# Swapping Side Chains on a Nanobody Against a DUF86 Protein

## The starting design and how it sits

The target is a DUF86 domain-containing protein from Archaea; the sequence shown may be one domain of it. The binder is a nanobody, numbered sequentially along its chain.

Target sequence: MRINDKIEEVENYLSELLDILPNNFDEYKEIKTKAACERYFEKIIGAVIDLAFLIIKEKGMKIPEEDKEAFEILLAERIISEQLSERLKEAKGMRNLIAHQYGNIDDEIVFNSIKEELEKDVNGFIKNIKIFMKLK

Starting nanobody: QVQLQESGGGLVQAGGSLRLSCAASGNTDSIFRLGWYRQAPGKEREFVAAITWSEIPKYADSVKGRFTISRDNAKNTVYLQMNSLKPEDTAVYYCASSSRRYWGQGTQVTVSS

Computed backbone of the complex, before any changes:
Amino acid sequence: MRINDKIEEVENYLSELLDILPNNFDEYKEIKTKAACERYFEKIIGAVIDLAFLIIKEKGMKIPEEDKEAFEILLAERIISEQLSERLKEAKGMRNLIAHQYGNIDDEIVFNSIKEELEKDVNGFIKNIKIFMKLK
Amino acid sequence: QVQLQESGGGLVQAGGSLRLSCAASGNTDSIFRLGWYRQAPGKEREFVAAITWSEIPKYADSVKGRFTISRDNAKNTVYLQMNSLKPEDTAVYYCASSSRRYWGQGTQVTVSS
Repeated sequence: MRINDKIEEVENYLSELLDILPNNFDEYKEIKTKAACERYFEKIIGAVIDLAFLIIKEKGMKIPEEDKEAFEILLAERIISEQLSERLKEAKGMRNLIAHQYGNIDDEIVFNSIKEELEKDVNGFIKNIKIFMKLK
Repeated sequence: QVQLQESGGGLVQAGGSLRLSCAASGNTDSIFRLGWYRQAPGKEREFVAAITWSEIPKYADSVKGRFTISRDNAKNTVYLQMNSLKPEDTAVYYCASSSRRYWGQGTQVTVSS
């Protein structure tokens, strides 16, 4: 099932990021560590968006023109909470800033978002999807 | 807010077995991967094993083949079955989330020769 394959992809990327994520910002600032963490963050958020689109398509919902609208559709269908939708949209925004390499990205904000928020938000998203799709 | 509570530590002869449990409570939706770290006297805390919500395990090389990690998602509990114990396995064993934000209080494992 394409949805199960995408869930596994998200979980694998999250596991790899958690393996390399340092305990503190001083270690995170190391250029190779930061680059690896940013890369996995981008992969995770990209896969989460892909998963949202797969759900929308599988269930015949209105297909959005922009990626950020995917979370709004899942909220409207009561698949995810308003709080989770807002956090995922913020994560997507951060991923776009990283991907376009804007020079005023605050590395400490990125590190804290990854360390404090990402595991919870992504895990919660997967659990909500599994409940909605009745997956085991 | 997540609380992690270890149990199952104790004293065992070399070659013996112990089973540790880690029960998670609170906002358990924040827990994708739980694991075990250990700290022997005078040493830094080191990774032992972890398991994802999807029950995919990972082991440190030093315990591979002797330890088995498992997870009961309905009970929010992770288990570490430790077989063929050696004196060098003596440590305080901590349950922790993979982000290392949440830690248990630790349980002592002592392996005598």

Nothing here was made or tested at the bench: the structures and the binding effects are all computed.

The nanobody lay across target helices, touching two stretches: one from Asn4 to Asp19, the other from Glu119 to Lys130. In CDR1, binder Phe32 packed among target Glu11, Leu14, Ser15, Glu119 and Asn123, while binder Arg33 formed a salt bridge with target Asp19. Binder Asp29 paired with target Lys127. In CDR2, binder Trp53 lay on target Lys127 and Lys130, Ser54 hydrogen-bonded to target Glu11, and Lys58 also reached Asp19. In CDR3, binder Ser98 rested on target Leu18, and Arg101 formed a salt bridge with target Glu116.

Each candidate below was built on the incumbent, the best design so far.

## Candidate 1: I31F and S98L

This candidate carried one swap in CDR1, I31F, and one in CDR3, S98L. It underperformed the incumbent by a wide margin in silico, so the starting design stayed. Binder Ile31 had only grazed target Glu119 and Asn123, whereas Ser98 sat against target Leu18. With both swaps, the model no longer placed the complex reliably. The added bulk at position 98 may have been hard to accommodate, though the pair does not isolate it.

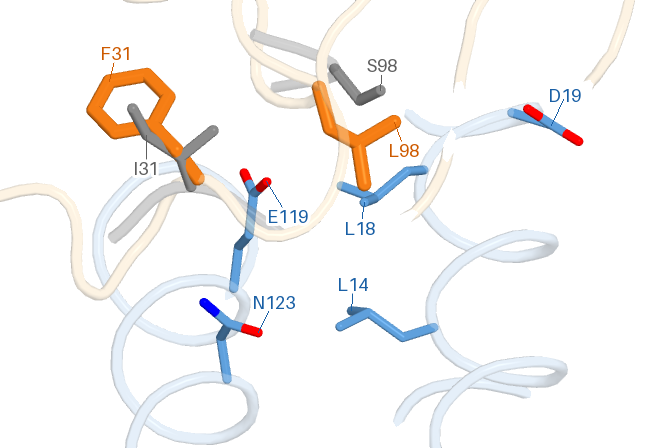
I31F and S98L laid onto the earlier pose, with old side chains gray, new ones orange, and target Leu14, Leu18, Asp19, Glu119 and Asn123 blue. Here and below, any dashes link polar atoms that lie close in one sampled model; a bond that most other predictions lack is treated as absent in the text.

## Candidate 2: W53Y and R101K

Here W53Y in CDR2 was joined by R101K in CDR3. The predicted effect was positive, and the candidate became the incumbent. Binder Tyr53 still packed on target Lys127 and Lys130, and Lys101 kept the salt bridge with target Glu116. Both swaps were conservative, one aromatic for another and one positive charge for another, which probably explains why the contacts survived. Nearby, binder Thr52 and the backbone of Ser54 gained hydrogen bonds to target Glu11. Which swap helped cannot be told.

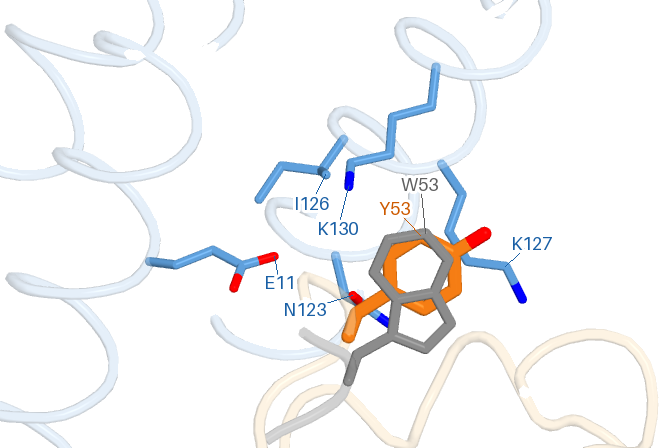
W53Y beside target Glu11, Asn123, Ile126, Lys127 and Lys130.

## Candidate 3: T28R and S54R

Two arginines entered, T28R in CDR1 and S54R in CDR2. Together they were expected to hurt badly, and the incumbent held. Binder Thr28 had lightly touched target Asn123 and Lys127; Ser54 had hydrogen-bonded to target Glu11 and Lys130. No dependable placement came out of the model for either arginine. A likely reason is repulsion, since both new positive charges arrived near target lysines.

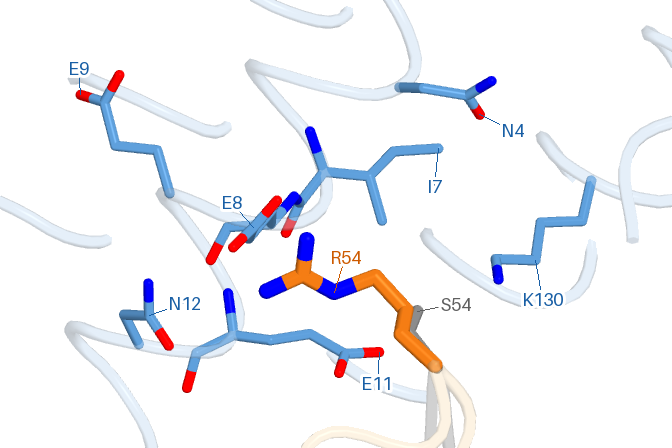
S54R laid onto the earlier pose, near target Asn4, Ile7, Glu8, Glu9, Glu11, Asn12 and Lys130.

## Candidate 4: F32L and R33E

Neighboring CDR1 residues changed, F32L and R33E. In silico this candidate fell far short of the incumbent, which was retained. Binder Phe32 had been packed among target Glu11, Leu14, Ser15, Leu18, Glu119 and Asn123, and Arg33 had paired with target Asp19 while resting on Ser15. The predicted complex lost its definition. The old contacts show what was at stake, but not which swap did the damage.

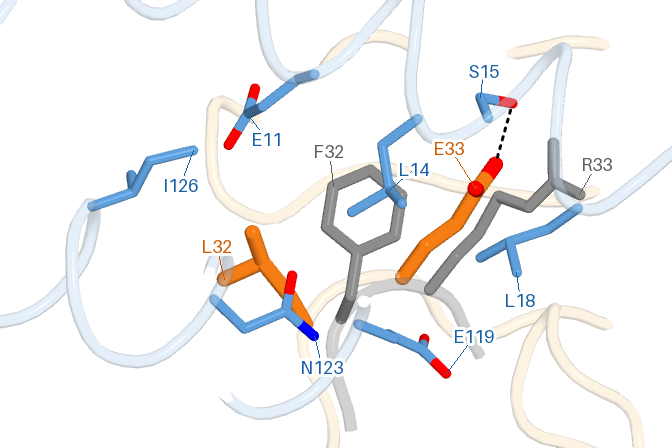
F32L and R33E near target Glu11, Leu14, Ser15, Leu18, Glu119, Asn123 and Ile126.

## Candidate 5: S30N, R33E and I56F

This candidate combined S30N and R33E in CDR1 with I56F in CDR2. It outperformed the incumbent in silico and replaced it. Binder Asn30 now packed on target Lys120, which Ser30 had only brushed. Phe56 spread over target Ile7, Glu8 and Glu11, where Ile56 had met Glu8 alone. Binder Glu33 gave up the salt bridge with target Asp19 and sat near that like charge, but hydrogen-bonded to target Ser15.

Elsewhere, binder Lys58 added a hydrogen bond to Ser15, and the backbone of Asp29 moved its hydrogen bond from target Asn123 to Lys127. The salt bridge from binder Lys101 to target Glu116 disappeared, as did a hydrogen bond from Arg100. The larger aromatic surface at position 56 may have helped outweigh these losses, but the three swaps were not separated. R33E, at least, was tolerated in this setting.

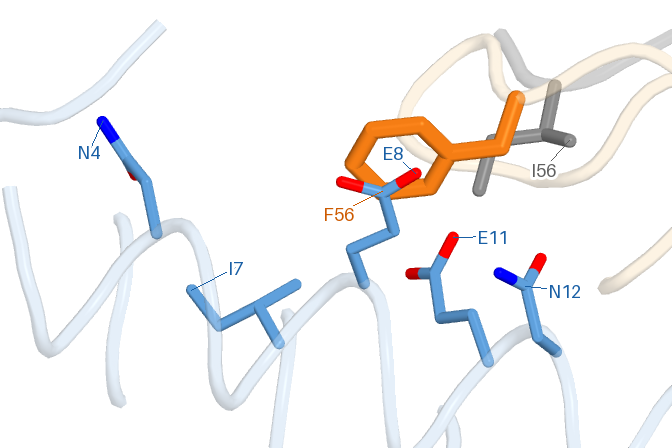
I56F against target Asn4, Ile7, Glu8, Glu11 and Asn12.

## Candidate 6: F32E, S54T and F56V

F32E in CDR1 came with S54T and F56V in CDR2. The predicted effect was strongly negative, and the incumbent was kept. Binder Phe32 had packed beside target Glu11 and Glu119, Ser54 had hydrogen-bonded to Glu11 and Lys130, and Phe56 had covered Ile7, Glu8 and Glu11. None of this could be modelled with confidence afterward. A glutamate at position 32 would probably have been repelled by the target's own glutamates.

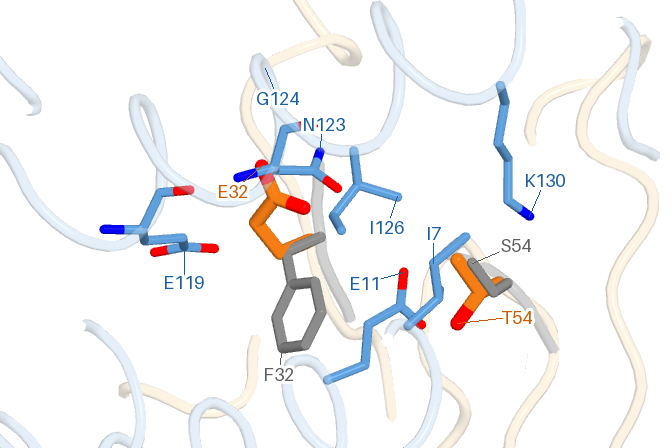
F32E and S54T laid onto the earlier pose, near target Ile7, Glu11, Glu119, Asn123, Gly124, Ile126 and Lys130.

## Candidate 7: I31S and F56N

I31S trimmed a CDR1 side chain, and F56N replaced a CDR2 aromatic with a polar residue. Candidate 7 underperformed heavily in silico, leaving the incumbent in place. Binder Ile31 had little contact to lose, only a light touch on target Asn123. Phe56 had much more, packing on target Ile7, Glu8 and Glu11. Asparagine offers less nonpolar surface to Ile7, a plausible contributor to the blurred prediction.

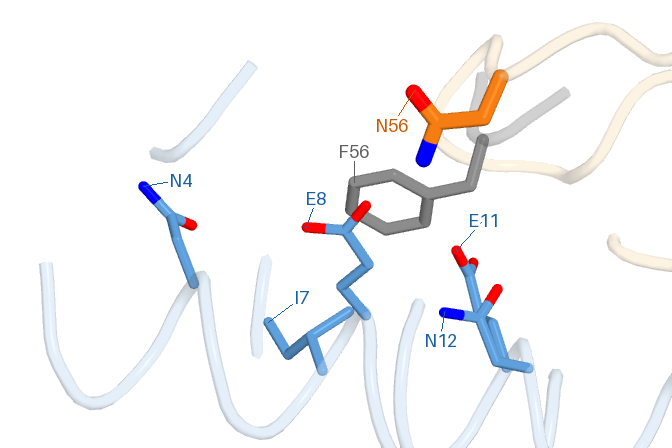
F56N near target Asn4, Ile7, Glu8, Glu11 and Asn12.

## Candidate 8: F32L and F56I

Both phenylalanines became aliphatic, through F32L in CDR1 and F56I in CDR2. The combination was expected to hurt a great deal, and it was not carried forward. Binder Phe32 had filled the space between target Leu14, Leu18 and Glu119, while Phe56 had covered Ile7, Glu8 and Glu11. The model gave no trustworthy arrangement for the replacements. Losing aromatic surface at both places at once may have been too much.

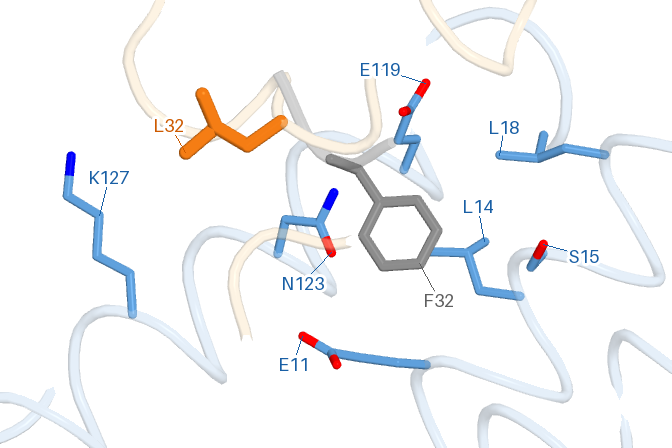
F32L near target Glu11, Leu14, Ser15, Leu18, Glu119, Asn123 and Lys127.

## Candidate 9: D29N and S54I

D29N removed a charge from CDR1, and S54I put a greasy side chain into CDR2. The predicted effect was negative and large, so the incumbent stood. Binder Asp29 had used its backbone to hydrogen-bond to target Lys127. Ser54 had made hydrogen bonds to target Glu11 and Lys130, and isoleucine's side chain can make none. That loss is a reasonable suspect for the unsettled prediction, though D29N changed too.

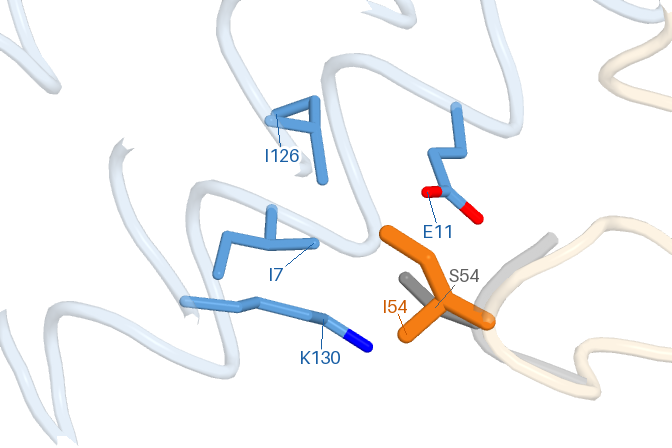
S54I laid onto the earlier pose, near target Ile7, Glu11, Ile126 and Lys130.

## Candidate 10: S54Y and S98V

Two serines were replaced, by S54Y in CDR2 and S98V in CDR3. In silico the candidate did much worse than the incumbent, which remained. Binder Ser54 had bonded to target Glu11 and Lys130, and Ser98 by now hydrogen-bonded to target Glu119. Neither replacement could be positioned reliably. Valine's side chain cannot hydrogen-bond, which may have cost the link to Glu119; tyrosine's much greater size is a second, unseparated change.

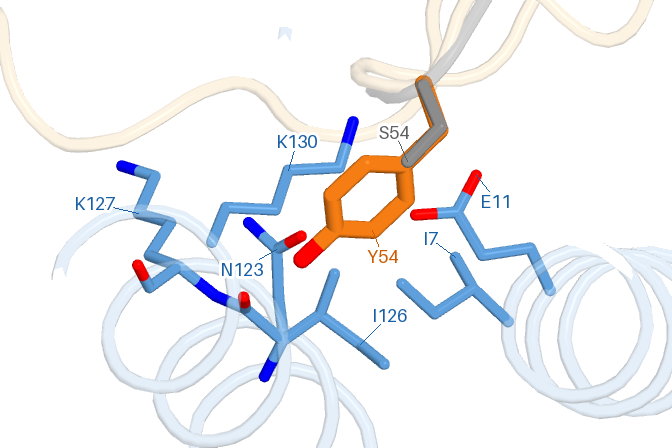
S54Y laid onto the earlier pose, near target Ile7, Glu11, Asn123, Ile126, Lys127 and Lys130.

## Candidate 11: T52S, F56I and K58L

Three CDR2 residues changed: T52S, F56I and K58L. They were expected to hurt severely, and the incumbent was unchanged. Binder Thr52 had both packed on and hydrogen-bonded to target Glu11, Phe56 had covered Ile7, and Lys58 had joined target Ser15 and Asp19. The interface could no longer be modelled firmly. Uncharged leucine cannot form the salt bridge with Asp19, probably one part of the loss.

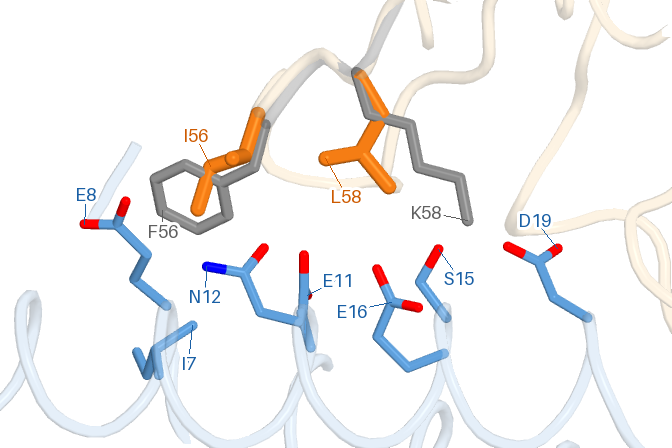
F56I and K58L laid onto the earlier pose, near target Ile7, Glu8, Glu11, Asn12, Ser15, Glu16 and Asp19.

## Candidate 12: Y53H and S99V

Y53H altered CDR2 and S99V altered CDR3. The candidate underperformed by a large margin in silico and was set aside. Binder Tyr53 had packed on target Lys127 and Lys130; Ser99 had made only slight contact with target Leu18, Asn23 and Glu119. Neither new residue had a clear predicted position. Histidine's smaller ring may have covered the lysines less well, but the share owed to S99V is unknown.

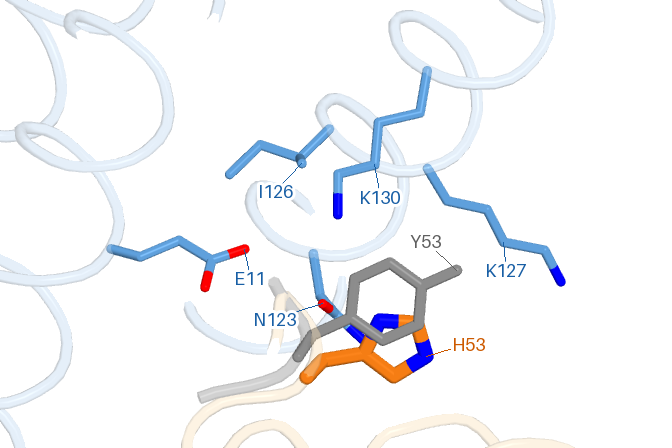
Y53H near target Glu11, Asn123, Ile126, Lys127 and Lys130.

## Candidate 13: N30R, F32Y and K58Q

N30R and F32Y changed CDR1, while K58Q changed CDR2. The predicted effect was heavily negative, and the incumbent survived. Binder Asn30 had packed on target Lys120, Phe32 had sat among Leu14, Leu18 and their neighbors, and Lys58 had held Asp19. Confidence in the whole arrangement collapsed. Glutamine is neutral, so the salt bridge with Asp19 was no longer available, a likely but unisolated cost.

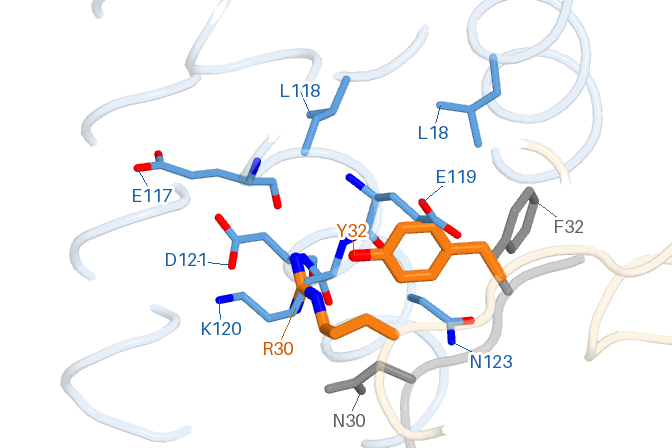
N30R and F32Y laid onto the earlier pose, near target Leu18, Glu117, Leu118, Glu119, Lys120, Asp121 and Asn123.

## Candidate 14: E33K, Y53L and F56I

E33K reversed a CDR1 charge, while Y53L and F56I removed two CDR2 aromatics. This set was expected to hurt badly, and the incumbent was retained. Binder Glu33 had hydrogen-bonded to target Ser15 despite lying near Asp19. Tyr53 had packed on target Lys127 and Lys130, and Phe56 on Ile7, Glu8 and Glu11. The model found no convincing replacement for these contacts. Losing both aromatic rings may have mattered most, but that is inference.

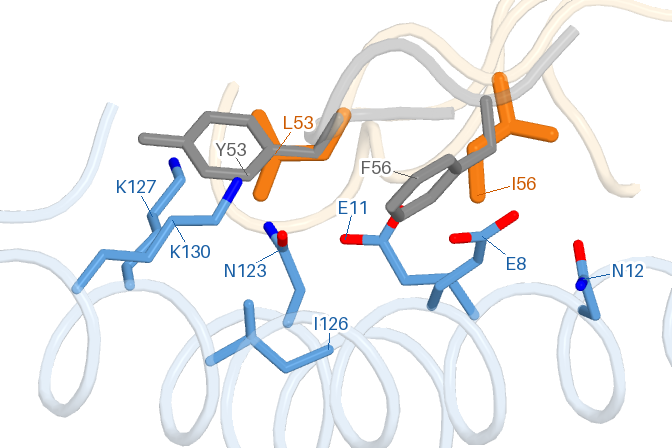
Y53L and F56I near target Glu8, Glu11, Asn12, Asn123, Ile126, Lys127 and Lys130.

## Candidate 15: D29W and S99I

D29W placed a large aromatic in CDR1, and S99I a branched aliphatic in CDR3. In silico the result was far below the incumbent, which stayed. Binder Asp29 had hydrogen-bonded to target Lys127 through its backbone, and Ser99 had only skimmed Leu18, Asn23 and Glu119. The prediction lost its footing. Both new side chains were much larger, so crowding is a fair guess.

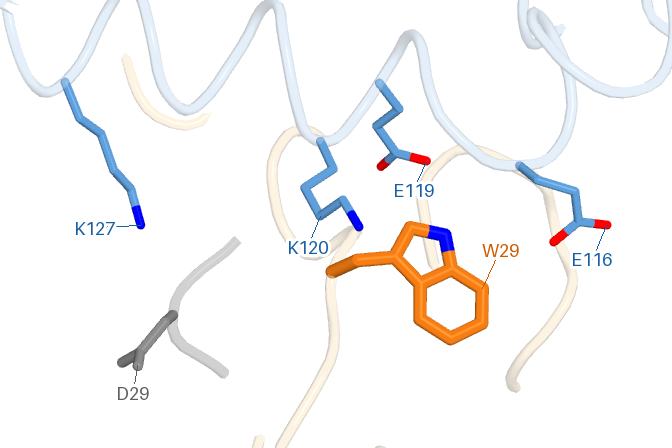
D29W laid onto the earlier pose, near target Glu116, Glu119, Lys120 and Lys127.

## Candidate 16: F32L and S99G

F32L returned in CDR1, this time with S99G in CDR3. The pair outperformed the incumbent in silico and took its place. Binder Leu32 kept its packing on target Glu11, Leu14, Ser15 and Glu119, and its backbone hydrogen-bonded to Glu119. Contact with Leu18 and Asn123 was given up. Binder Gly99 still lay lightly against the target, now near Leu18 and Asp19. Leucine is smaller but still nonpolar, which may be why the pocket accepted it; the benefit cannot be assigned to either swap.

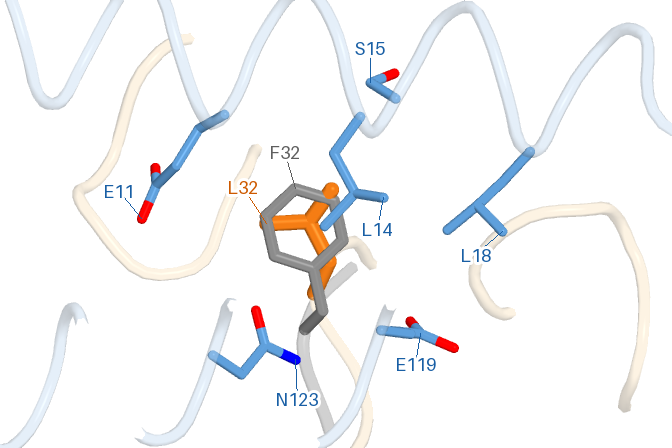
F32L near target Glu11, Leu14, Ser15, Leu18, Glu119 and Asn123.

## Candidate 17: N30L, S54F and F56I

N30L altered CDR1, with S54F and F56I in CDR2. The predicted effect was strongly negative, and the incumbent was not displaced. Binder Asn30 had packed on target Lys120, Ser54 had hydrogen-bonded to target Glu11 and Lys130, and Phe56 had covered Ile7 and Glu8. No stable picture of the new contacts emerged. Phenylalanine cannot replace serine's side-chain hydrogen bonds, one probable cause among three swaps.

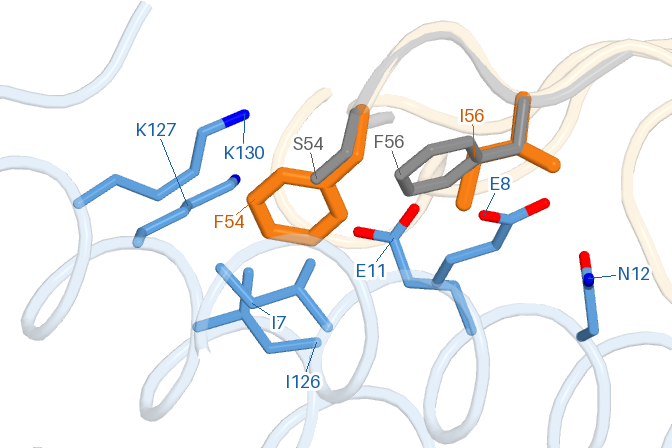
S54F and F56I laid onto the earlier pose, near target Ile7, Glu8, Glu11, Asn12, Ile126, Lys127 and Lys130.

## Candidate 18: N30S and F56I

N30S in CDR1 was paired with F56I in CDR2. The candidate underperformed greatly in silico, and the incumbent was kept. This time the contacts could be read: binder Ser30 still packed on target Lys120, while Ile56 kept Glu8 but lost Ile7. The smaller, non-aromatic side chain at position 56 probably contributed, yet so modest a change in contacts does not fully explain so large a predicted loss.

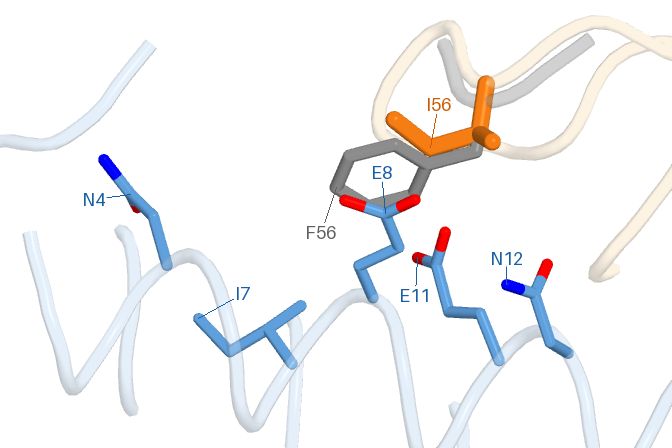
F56I near target Asn4, Ile7, Glu8, Glu11 and Asn12.

## The final design

The overall best was Candidate 16, predicted to be far better than the starting design and modelled with a confident interface. It carried S30N, F32L, R33E, W53Y, I56F, S99G and R101K.

Final nanobody: QVQLQESGGGLVQAGGSLRLSCAASGNTDNILELGWYRQAPGKEREFVAAITYSEFPKYADSVKGRFTISRDNAKNTVYLQMNSLKPEDTAVYYCASSGRKYWGQGTQVTVSS

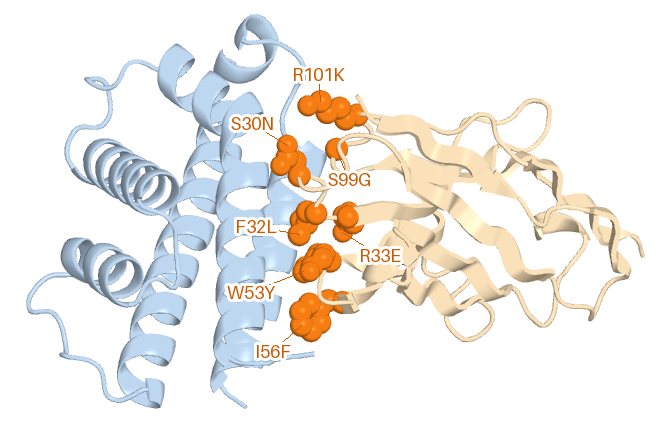
The whole final complex, target pale blue and binder pale orange, with side chains that differ from the start as orange spheres.

## What this target wants from a binder

The predictions favored a CDR2 that combined aromatic packing with precise polar contacts. At position 56, phenylalanine against target Ile7 and Glu8 was the best choice found; valine, asparagine and isoleucine all appeared in losing sets. At 53, tyrosine suited target Lys127 and Lys130, while histidine and leucine did not prosper. Position 54 favored small, hydrogen-bonding serine near Glu11 and Lys130: arginine, threonine, isoleucine, tyrosine and phenylalanine all arrived with large predicted losses. Lysine at 58 matched Asp19 by charge, and neither leucine nor glutamine kept a good prediction.

In CDR1, position 32 called for a nonpolar side chain. Leucine failed in two combinations and succeeded in a third, so its value depended on its partners. Asparagine at 30 served beside Lys120. Glutamate at 33 was workable through Ser15 despite the nearby Asp19. In CDR3, serine at 98 could reach Glu119, while position 99 seemed to prefer very little side chain.

The things to avoid, then, were extra positive charge near the target's lysines, negative charge among its glutamates, and bulk where serine or glycine fitted. Because every candidate combined swaps, these are leanings drawn from predictions, not proven rules for single residues.